# Fitting an antibody to a BrnT family toxin

The surface we are covering belongs to a bacterial toxin of the BrnT family. It spans exposed strands, neighboring helices and the C-terminal tail, mixing hydrophobic side chains with arginines and accessible backbone. Our binder is an antibody Fv, with a heavy chain (HC) and a light chain (LC).

Target: MFTWDITKAITNHKKHGVSFEEATTIFVDADALDGDDLRHSAHERRRRRIGRSLSGRILFVVYTIRRRGHEKETIRLISARQASRKERQAYTGLAN

Starting binder: VH: QVQLQQPGAEVVKPGASVRLSCKASGYNFNRYQQNWVKQRPGQGLEWIGNILEPLGFRNHNEKFKSKATLTADTSSSTAYMQLSSLTSDDSAVYYCARPPTRKQGNDYWGQGTTLTVSS VL: DVQMTQSPASLSVSVGETVTITCRASENVLLTLAWYQQKQGKSPQLLVYATSKADAGVPSRFSGSGSGTQYSLKINSLQSEDFGSYYCQHHLLRDRTFGSGTKLEIK

Predicted starting complex, target first:
Amino acid sequence: MFTWDITKAITNHKKHGVSFEEATTIFVDADALDGDDLRHSAHERRRRRIGRSLSGRILFVVYTIRRRGHEKETIRLISARQASRKERQAYTGLAN
Amino acid sequence: QVQLQQPGAEVVKPGASVRLSCKASGYNFNRYQQNWVKQRPGQGLEWIGNILEPLGFRNHNEKFKSKATLTADTSSSTAYMQLSSLTSDDSAVYYCARPPTRKQGNDYWGQGTTLTVSS
Amino acid sequence: DVQMTQSPASLSVSVGETVTITCRASENVLLTLAWYQQKQGKSPQLLVYATSKADAGVPSRFSGSGSGTQYSLKINSLQSEDFGSYYCQHHLLRDRTFGSGTKLEIK
């Protein structure tokens, strides 16, 4: 289901205050925003997701989807942080 | 009030390209993903993809990845879908829609554009 | 990609009957299912989102339920205005696949 580099998860948690365990919980959010990074994903399968975690925070998560042989696709977390104000505004649908 | 305005009809020749438009009003275009949906006569709905331009978010149904190119003009609150290398299988009604998000619960659809690919 | 199997494909029923339409997903869609009604010649209209939440103004006779890979839309005491086509759609991750549809016809 979910995978990640343990060293990156520790570094990410120290830098951003977001565990990858919490980050996985945004993937059950029906209102999450998901999409390719156009500037980056022209070459890469990297994806971005903005969603509400089970703890109530709005997170910005970078991830990839991987398929190995005949197994189902897995989600590999790359980074996670709290969403910026602009990203939260997009998620909530509020206008300035 | 939220509105999504689409041209009613387009007639094009096989092999050509067409750009369909969806002009939004009554809400903040930059805060919502804009979806595109295909429906051939007498058939079901097919999701094509969506776009959220200010964040650079795009998603495509794999079936349509090479057929449809999604863009938007945030200054005019208009989403665009370009369909390339048209064949008779592309003759359909194409809807734009704002998805059911934000707990307000309301969904908004354009009237649809009827595309006819005719020799 | 998640495959959506909707059943029945068509159903002929009378006003006042209770109808259940089902969608099965090829994998767990985590309660991200929506239901739409489409009347002939019109755009689709949202009935239910997030599996069981009714959209504003939707009559109480419509209810959604389910979990995992199995989801249902129930219409209690069918009214004449309920005839048309019904579609499910999941919202898992980036994918927004519709079910194949159910045509609800008057007997």
């Amino acid at each position: 289901m979910f995978t990640w580099d343990i060293t990156k998860a520790i570094t990410n948690h120290k830098k951003h205050g977001v565990s990858f365990e919490e980050a996985t919980t945004i993937f059950v959010d029906a209102d999450a925003l998901d999409g390719d990074d156009l500037r980056h994903s022209a070459h890469e399968r990297r994806r971005r997701r903005i969603g509400r975690s089970l703890s109530g925070r709005i997170l910005f998560v970078v991830y990839t989807i991987r398929r190995r042989g005949h197994e189902k696709e897995t989600i590999r977390l790359i980074s996670a942080r709290q969403a910026s104000r602009k990203e939260r505004q997009a998620y909530t649908g509020l206008a300035n | 009030q939220v509105q999504l305005q689409q041209p009613g009809a387009e007639v094009v020749k096989p092999g050509a390209s067409v750009r369909l438009s969806c002009k939004a009003s009554g809400y903040n275009f930059n805060r919502y993903q804009q979806n595109w949906v295909k429906q051939r006569p007498g058939q079901g709905l097919e999701w094509i993809g969506n776009i959220l331009e200010p964040l650079g978010f795009r998603n495509h149904n794999e079936k349509f990845k090479s057929k449809a190119t999604l863009t938007a003009d945030t200054s005019s609150s208009t989403a665009y879908m370009q369909l390339s290398s048209l064949t008779s299988d592309d003759s359909a009604v194409y809807y734009c829609a704002r998805p059911p998000t934000r707990k307000q619960g309301n969904d908004y659809w354009g009237q649809g554009t009827t595309l006819t690919v005719s020799s | 990609d998640v495959q959506m199997t909707q059943s029945p494909a068509s159903l002929s029923v009378s006003v006042g009957e209770t109808v259940t339409i089902t969608c099965r997903a090829s994998e767990n869609v985590l309660l991200t299912l929506a239901w739409y009604q489409q009347k002939q010649g019109k755009s689709p209209q949202l009935l239910v989102y997030a599996t069981s939440k009714a959209d504003a103004g939707v009559p109480s006779r419509f209810s959604g339920s389910g979990s995992g890979t199995q989801y249902s839309l129930k219409i209690n005491s069918l009214q004449s205005e309920d005839f048309g086509s019904y579609y499910c759609q999941h919202h898992l991750l980036r994918d927004r696949t519709f079910g194949s549809g159910t045509k609800l016809e008057i007997k």

Every structure and binding effect here, however plausible, is a prediction rather than a measurement. Numbering runs sequentially along each chain, and residues without an HC or LC label belong to the toxin. Each variant is built on, and compared with, the best design so far, which we call the template.

## 1. The first two heavy-chain loops

The binder bearing HC Tyr32Gln + HC Leu55Phe + HC Phe57Leu is predicted to underperform the template. In the template, HC Phe57 lies across Leu33, Asp34, Gly35, Arg48 and Ile50, HC Leu55 touches Ala90, and HC Tyr32 has no steady partner. The variant has no reliable pose, so we can only suspect that losing the broad ring at HC 57 hurts.

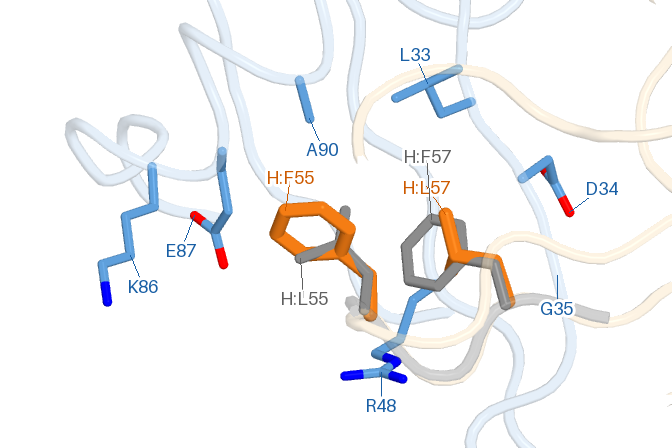
HC Phe57Leu and HC Leu55Phe near Leu33, Arg48 and Ala90, with old side chains gray, new ones orange and target residues blue. These views use one predicted model apiece and draw its polar contacts as dashes; the description keeps to bonds found in a majority of the models.

## 2. CDR-H1 and CDR-L3

A change in both chains, HC Arg31Leu + LC Leu93Lys + LC Arg94Leu, weakens predicted binding. Beforehand, HC Arg31 rests on Gly93 and Leu94, LC Leu93 on Phe27 and Ile75, and LC Arg94 on Arg47. Afterward, the pose is uncertain. Putting a charged lysine against hydrophobic partners is one plausible cost.

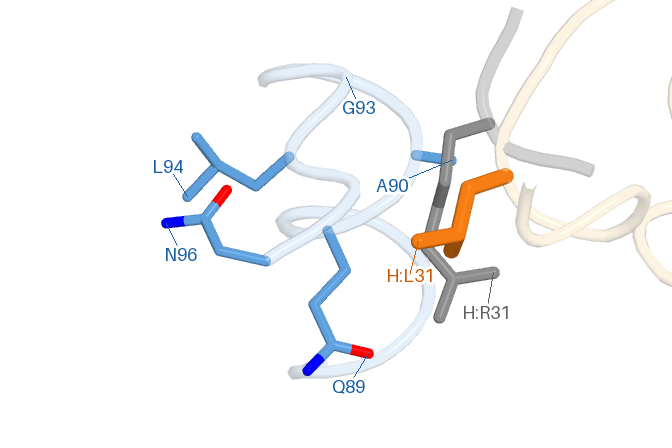
HC Arg31Leu beside Gln89, Gly93 and Leu94.

## 3. Two light-chain loops

When LC Thr32Tyr + LC Arg94Leu is modeled, the complex is destabilized, with no dependable pose. LC Thr32 originally touches Ala30, where tyrosine may be too bulky. Removing LC Arg94 ought to relieve repulsion from Arg47, yet we see no net benefit.

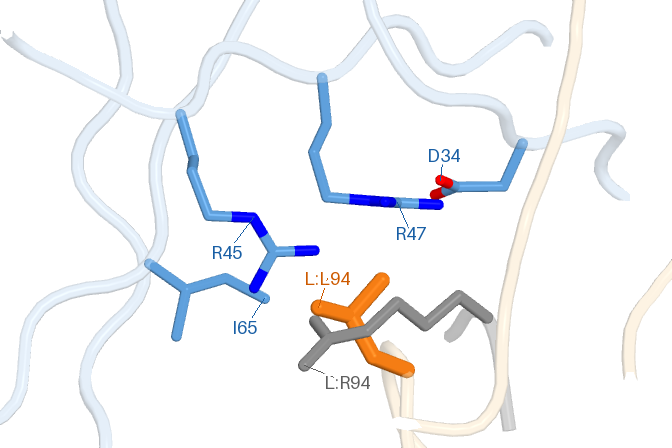
LC Arg94Leu near Asp34, Arg47 and Ile65.

## 4. CDR-H1, CDR-H3 and CDR-L1

What HC Tyr32Phe + HC Arg102Gly + LC Leu30Phe does, basically, is leave predicted binding about where it was. HC Arg102 gives up Tyr91, and the glycine backbone hydrogen-bonds to Asp31 instead. LC Phe30 loses the leucine's contact with Val28, while HC 32 still has no steady partner. The lost contacts may be minor, or offset by the new bond. We keep the template.

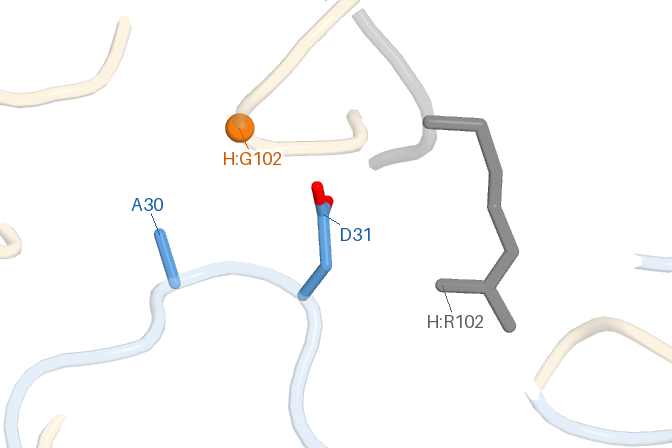
HC Arg102Gly near Ala30 and Asp31, with the old binder laid onto the new pose.

## 5. CDR-H2, CDR-H3 and CDR-L3

With HC Leu52Val + HC Gln104Lys + LC Leu92Tyr, predicted affinity rises. LC Leu92 had no steady contact, but tyrosine, longer and tipped with a hydroxyl, hydrogen-bonds to the Phe27 backbone. HC 52 only grazes the toxin before and after, and HC 104 stays unengaged. Nearby, HC Leu55 gains Leu33 and Ile50, although it and HC Gly56 lose their backbone bonds to Arg48. We cannot divide the credit, and all three swaps go forward.

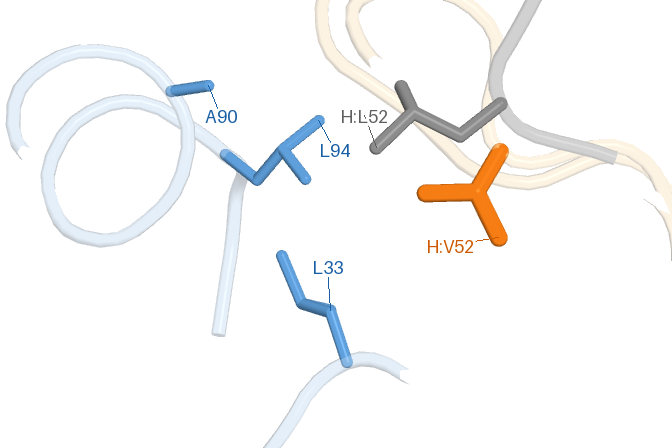
HC Leu52Val near Leu33, Ala90 and Leu94.

## 6. CDR-H2 and CDR-L1

The binder bearing HC Leu55Trp + LC Leu30Ile falls far below the template in predicted binding, and its placement is unreliable. HC Leu55 had fitted among Leu33, Ile50 and Ala90, and LC Leu30 against Val28. Tryptophan is the more drastic change and may overfill its space, as phenylalanine may have in variant 1.

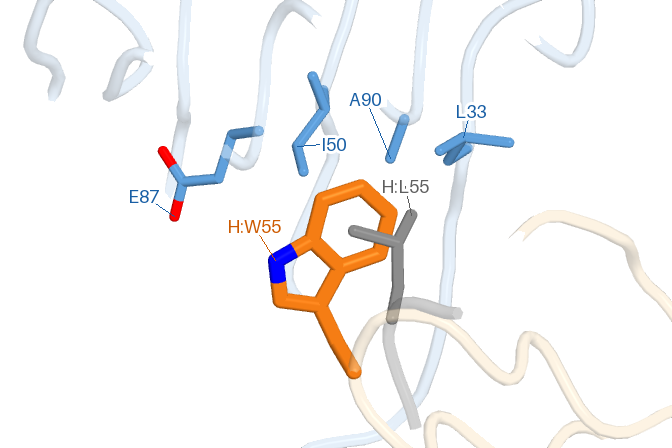
HC Leu55Trp among Leu33, Ile50, Glu87 and Ala90.

## 7. Along CDR-H2

A single-loop change, HC Pro54Ile + HC Gly56Asn + HC Phe57Leu, weakens predicted binding. HC Ile54 trades Leu94 for Lys86, and HC Asn56 reaches Leu38. HC Leu57, however, misses Leu33 and Ile50, which the ring covered. The pose shifts, and LC Tyr92 loses its hydrogen bond. New contacts at the edges apparently fail to repay these losses.

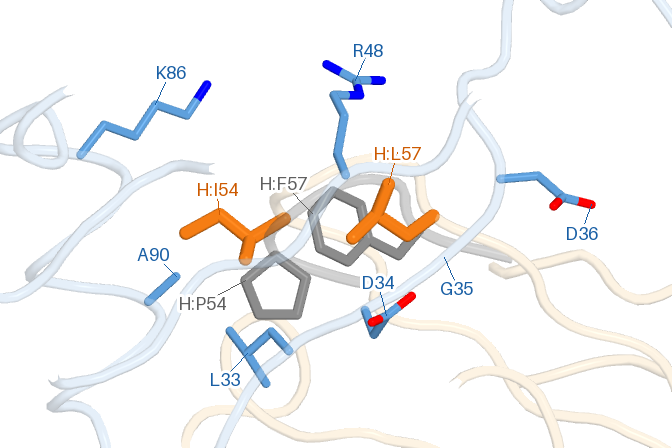
HC Phe57Leu and HC Pro54Ile near Leu33, Arg48, Lys86 and Ala90.

## 8. All three heavy-chain loops

When HC Arg31Val + HC Asn59Leu + HC Thr101Tyr is modeled, the complex is destabilized. HC Asn59 had hydrogen-bonded to Arg47 and the Asp34 backbone, whereas leucine merely leans on Asp34 and Gly35. HC Val31 likewise loses the bonds arginine made with the Gly93 and Ala95 backbone. HC Tyr101 meets Thr92 and Gly93 in place of Ala95 and Asn96. Leaving polar groups without partners is a likely cost.

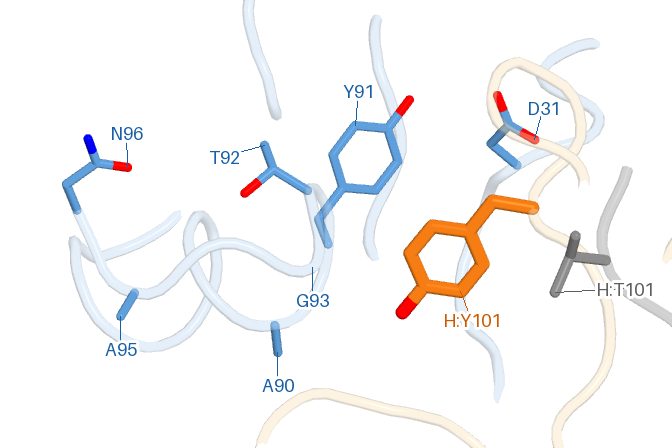
HC Thr101Tyr near Thr92, Gly93, Ala95 and Asn96.

## 9. CDR-H2, CDR-H3 and CDR-L3

What HC Phe57Pro + HC Thr101Ser + LC Arg94Ile does, basically, is sharply reduce predicted binding, leaving no trustworthy pose. Proline cannot span the surface under HC Phe57, and it constrains the backbone. HC Ser101 trims a side chain that touched Ala95 and Asn96. And in this template LC Arg94 forms a salt bridge with Glu73, which isoleucine cannot reproduce.

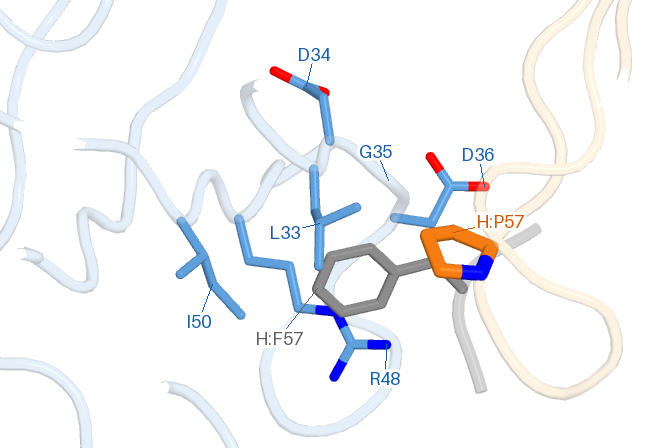
HC Phe57Pro near Leu33, Gly35, Arg48 and Ile50.

## 10. The same three loops

With HC Pro54Arg + HC Thr101Lys + LC Arg96Phe, predicted affinity rises. The pose shifts, and HC 54 leaves Ala90 and Leu94 to lie along Lys86 and hydrogen-bond to Gln89. HC 101 leaves Ala95 and Asn96, its lysine bonding to the backbone of Ala90 and Tyr91. Exposed carbonyls at the end of a helix are natural partners for a positive charge, which may explain the gain. LC 96 has no steady contact either way. This becomes the template.

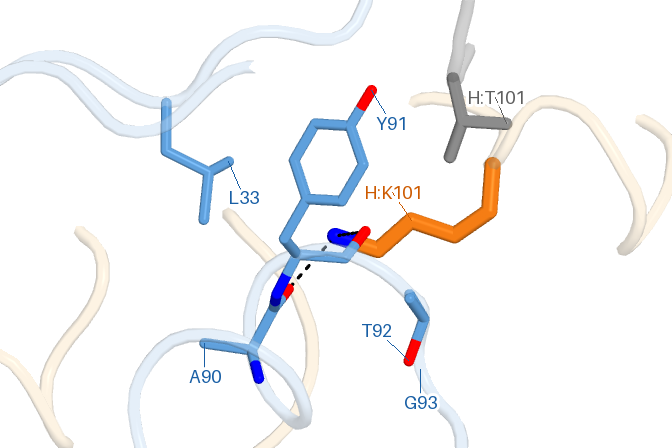
HC Thr101Lys near Ala90, Tyr91 and Thr92, with the old binder laid onto the new pose.

## 11. Neighbors in CDR-L3

The binder bearing LC Leu93Lys + LC Arg94Leu is predicted to underperform the template. LC Leu93 had nestled among Phe27, Tyr63, Ile65 and Ile75, while lysine only brushes Arg49 and Glu73. LC Leu94 still touches Arg47 and Ile65 but forfeits the Glu73 salt bridge. This pair from variant 2 is thus unfavorable by itself, probably because each side chain is mismatched to its surroundings.

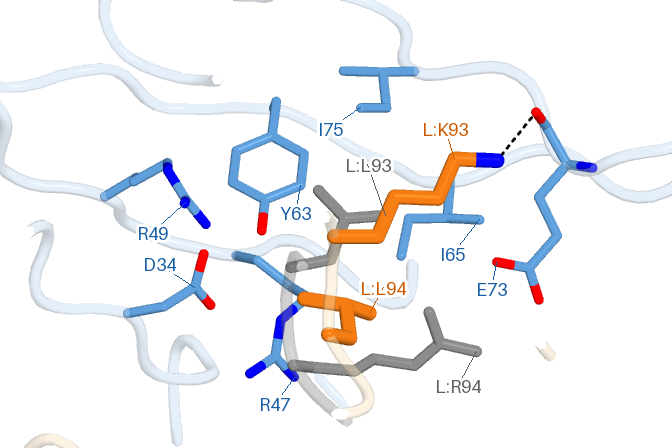
LC Leu93Lys and LC Arg94Leu near Arg47, Tyr63, Ile65 and Glu73.

## 12. CDR-H2 and the light-chain framework

A loop and framework change, HC Phe57Asn + LC Tyr49Phe, greatly weakens predicted binding. LC Tyr49 had only a glancing contact with Asp31 to lose. At HC 57, the ring's broad coverage shrinks to faint contact with Leu33, Asp34 and Arg48. The small, polar asparagine is the likelier cause.

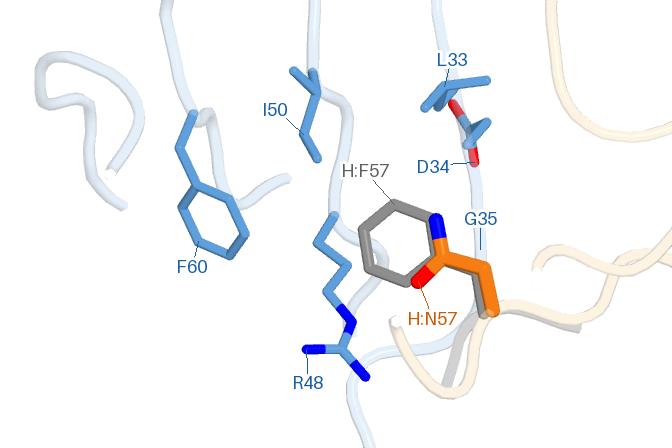
HC Phe57Asn near Leu33, Arg48, Ile50 and Phe60.

## 13. Back to CDR-H1 and CDR-H2

When HC Arg31Leu + HC Leu55Val is modeled, the complex is stabilized. HC Leu31 keeps Gly93 and Leu94 and exchanges Ala95 for Gln89. HC Val55 keeps Glu87 and Ala90 and exchanges Lys86 for the hydrophobic Ile50. Snugger packing may outweigh the bond that HC Lys101 loses to Tyr91. Both swaps go forward. HC Arg31Leu also appeared in variant 2, so a losing combination can conceal a usable swap.

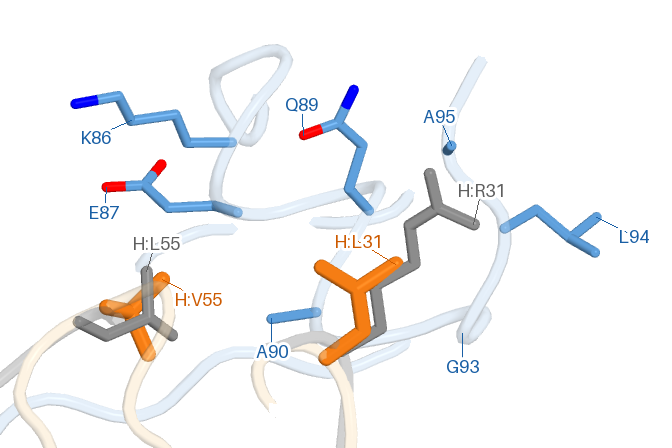
HC Leu55Val and HC Arg31Leu near Glu87, Gln89, Ala90 and Leu94.

## 14. Within CDR-H2

What HC Val52Ile + HC Gly56Gln + HC Phe57Leu does, basically, is reduce predicted binding. HC 52 still touches Leu33, and HC 56 exchanges its backbone bond to Arg48 for one to Leu38. HC Leu57 retains Gly35 and Arg48 but releases Leu33, Asp34, Ile50 and Phe60. Again, leucine seems too small to replace the ring.

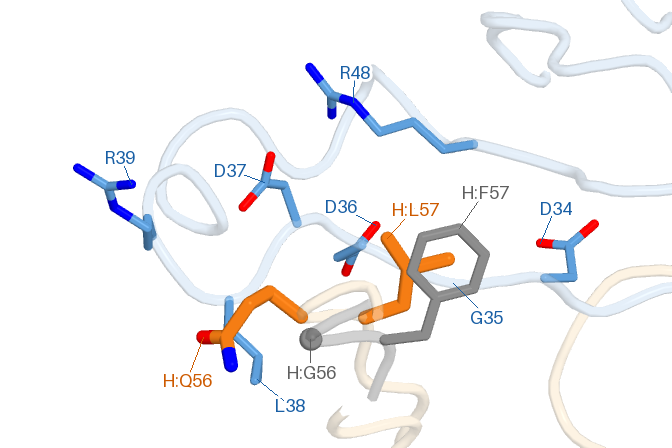
HC Phe57Leu and HC Gly56Gln near Gly35, Leu38 and Arg48.

## 15. CDR-H2 and CDR-L3

With HC Gly56Asp + LC His91Thr, predicted affinity rises. HC Asp56 preserves glycine's backbone bond to Arg48, and LC Thr91 drops a marginal contact with Ala30. Elsewhere, LC Leu93 gains a backbone bond to Arg47, while HC Val52 loses Leu33. A negative charge may suit this arginine-rich face, but no new salt bridge appears, and the contacts do not clearly explain the gain. Both swaps stay.

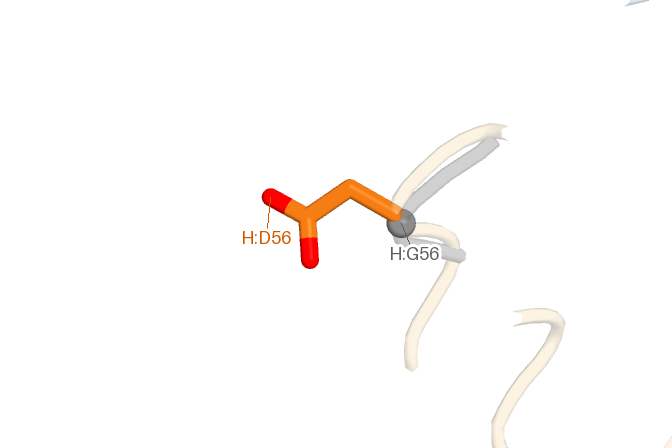
HC Gly56Asp, with no target residue close enough to be drawn.

## What this target wants

The best design combines the swaps of variants 5, 10, 13 and 15. It has a confidently modeled interface and is predicted to bind far better than the start.

Final binder: VH: QVQLQQPGAEVVKPGASVRLSCKASGYNFNLYQQNWVKQRPGQGLEWIGNIVERVDFRNHNEKFKSKATLTADTSSSTAYMQLSSLTSDDSAVYYCARPPKRKKGNDYWGQGTTLTVSS VL: DVQMTQSPASLSVSVGETVTITCRASENVLLTLAWYQQKQGKSPQLLVYATSKADAGVPSRFSGSGSGTQYSLKINSLQSEDFGSYYCQHTYLRDFTFGSGTKLEIK

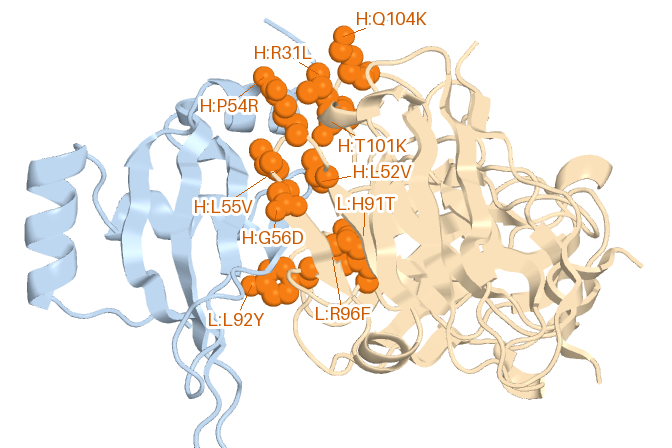
The final complex, with the target pale blue, the binder pale orange and side chains that differ from the start as orange spheres.

The predictions favor a broad aromatic ring at HC 57, covering Leu33, Ile50 and Phe60. Every variant replacing that phenylalanine fares worse. Beside it, they favor hydrogen bonds to the toxin's strands: HC Asn59 to Asp34 and Arg47, and the backbones of HC 56 and HC 58 to Arg48 and Asp36.

Toward the C-terminal helix and tail, they favor a compact hydrophobic residue at HC 55, leucine at HC 31, and long hydrogen-bond donors at HC 54 and HC 101, reaching Gln89 and the Ala90 backbone. On the light chain, they favor leucine at LC 93 against Phe27, Tyr63 and Ile65, and arginine at LC 94 paired with Glu73.

The changes to avoid appear to be shrinking HC 57, placing a bulky ring at HC 55, charging LC 93, and making HC 59 or LC 94 hydrophobic. Because the swaps always come in groups, each of these preferences remains an inference.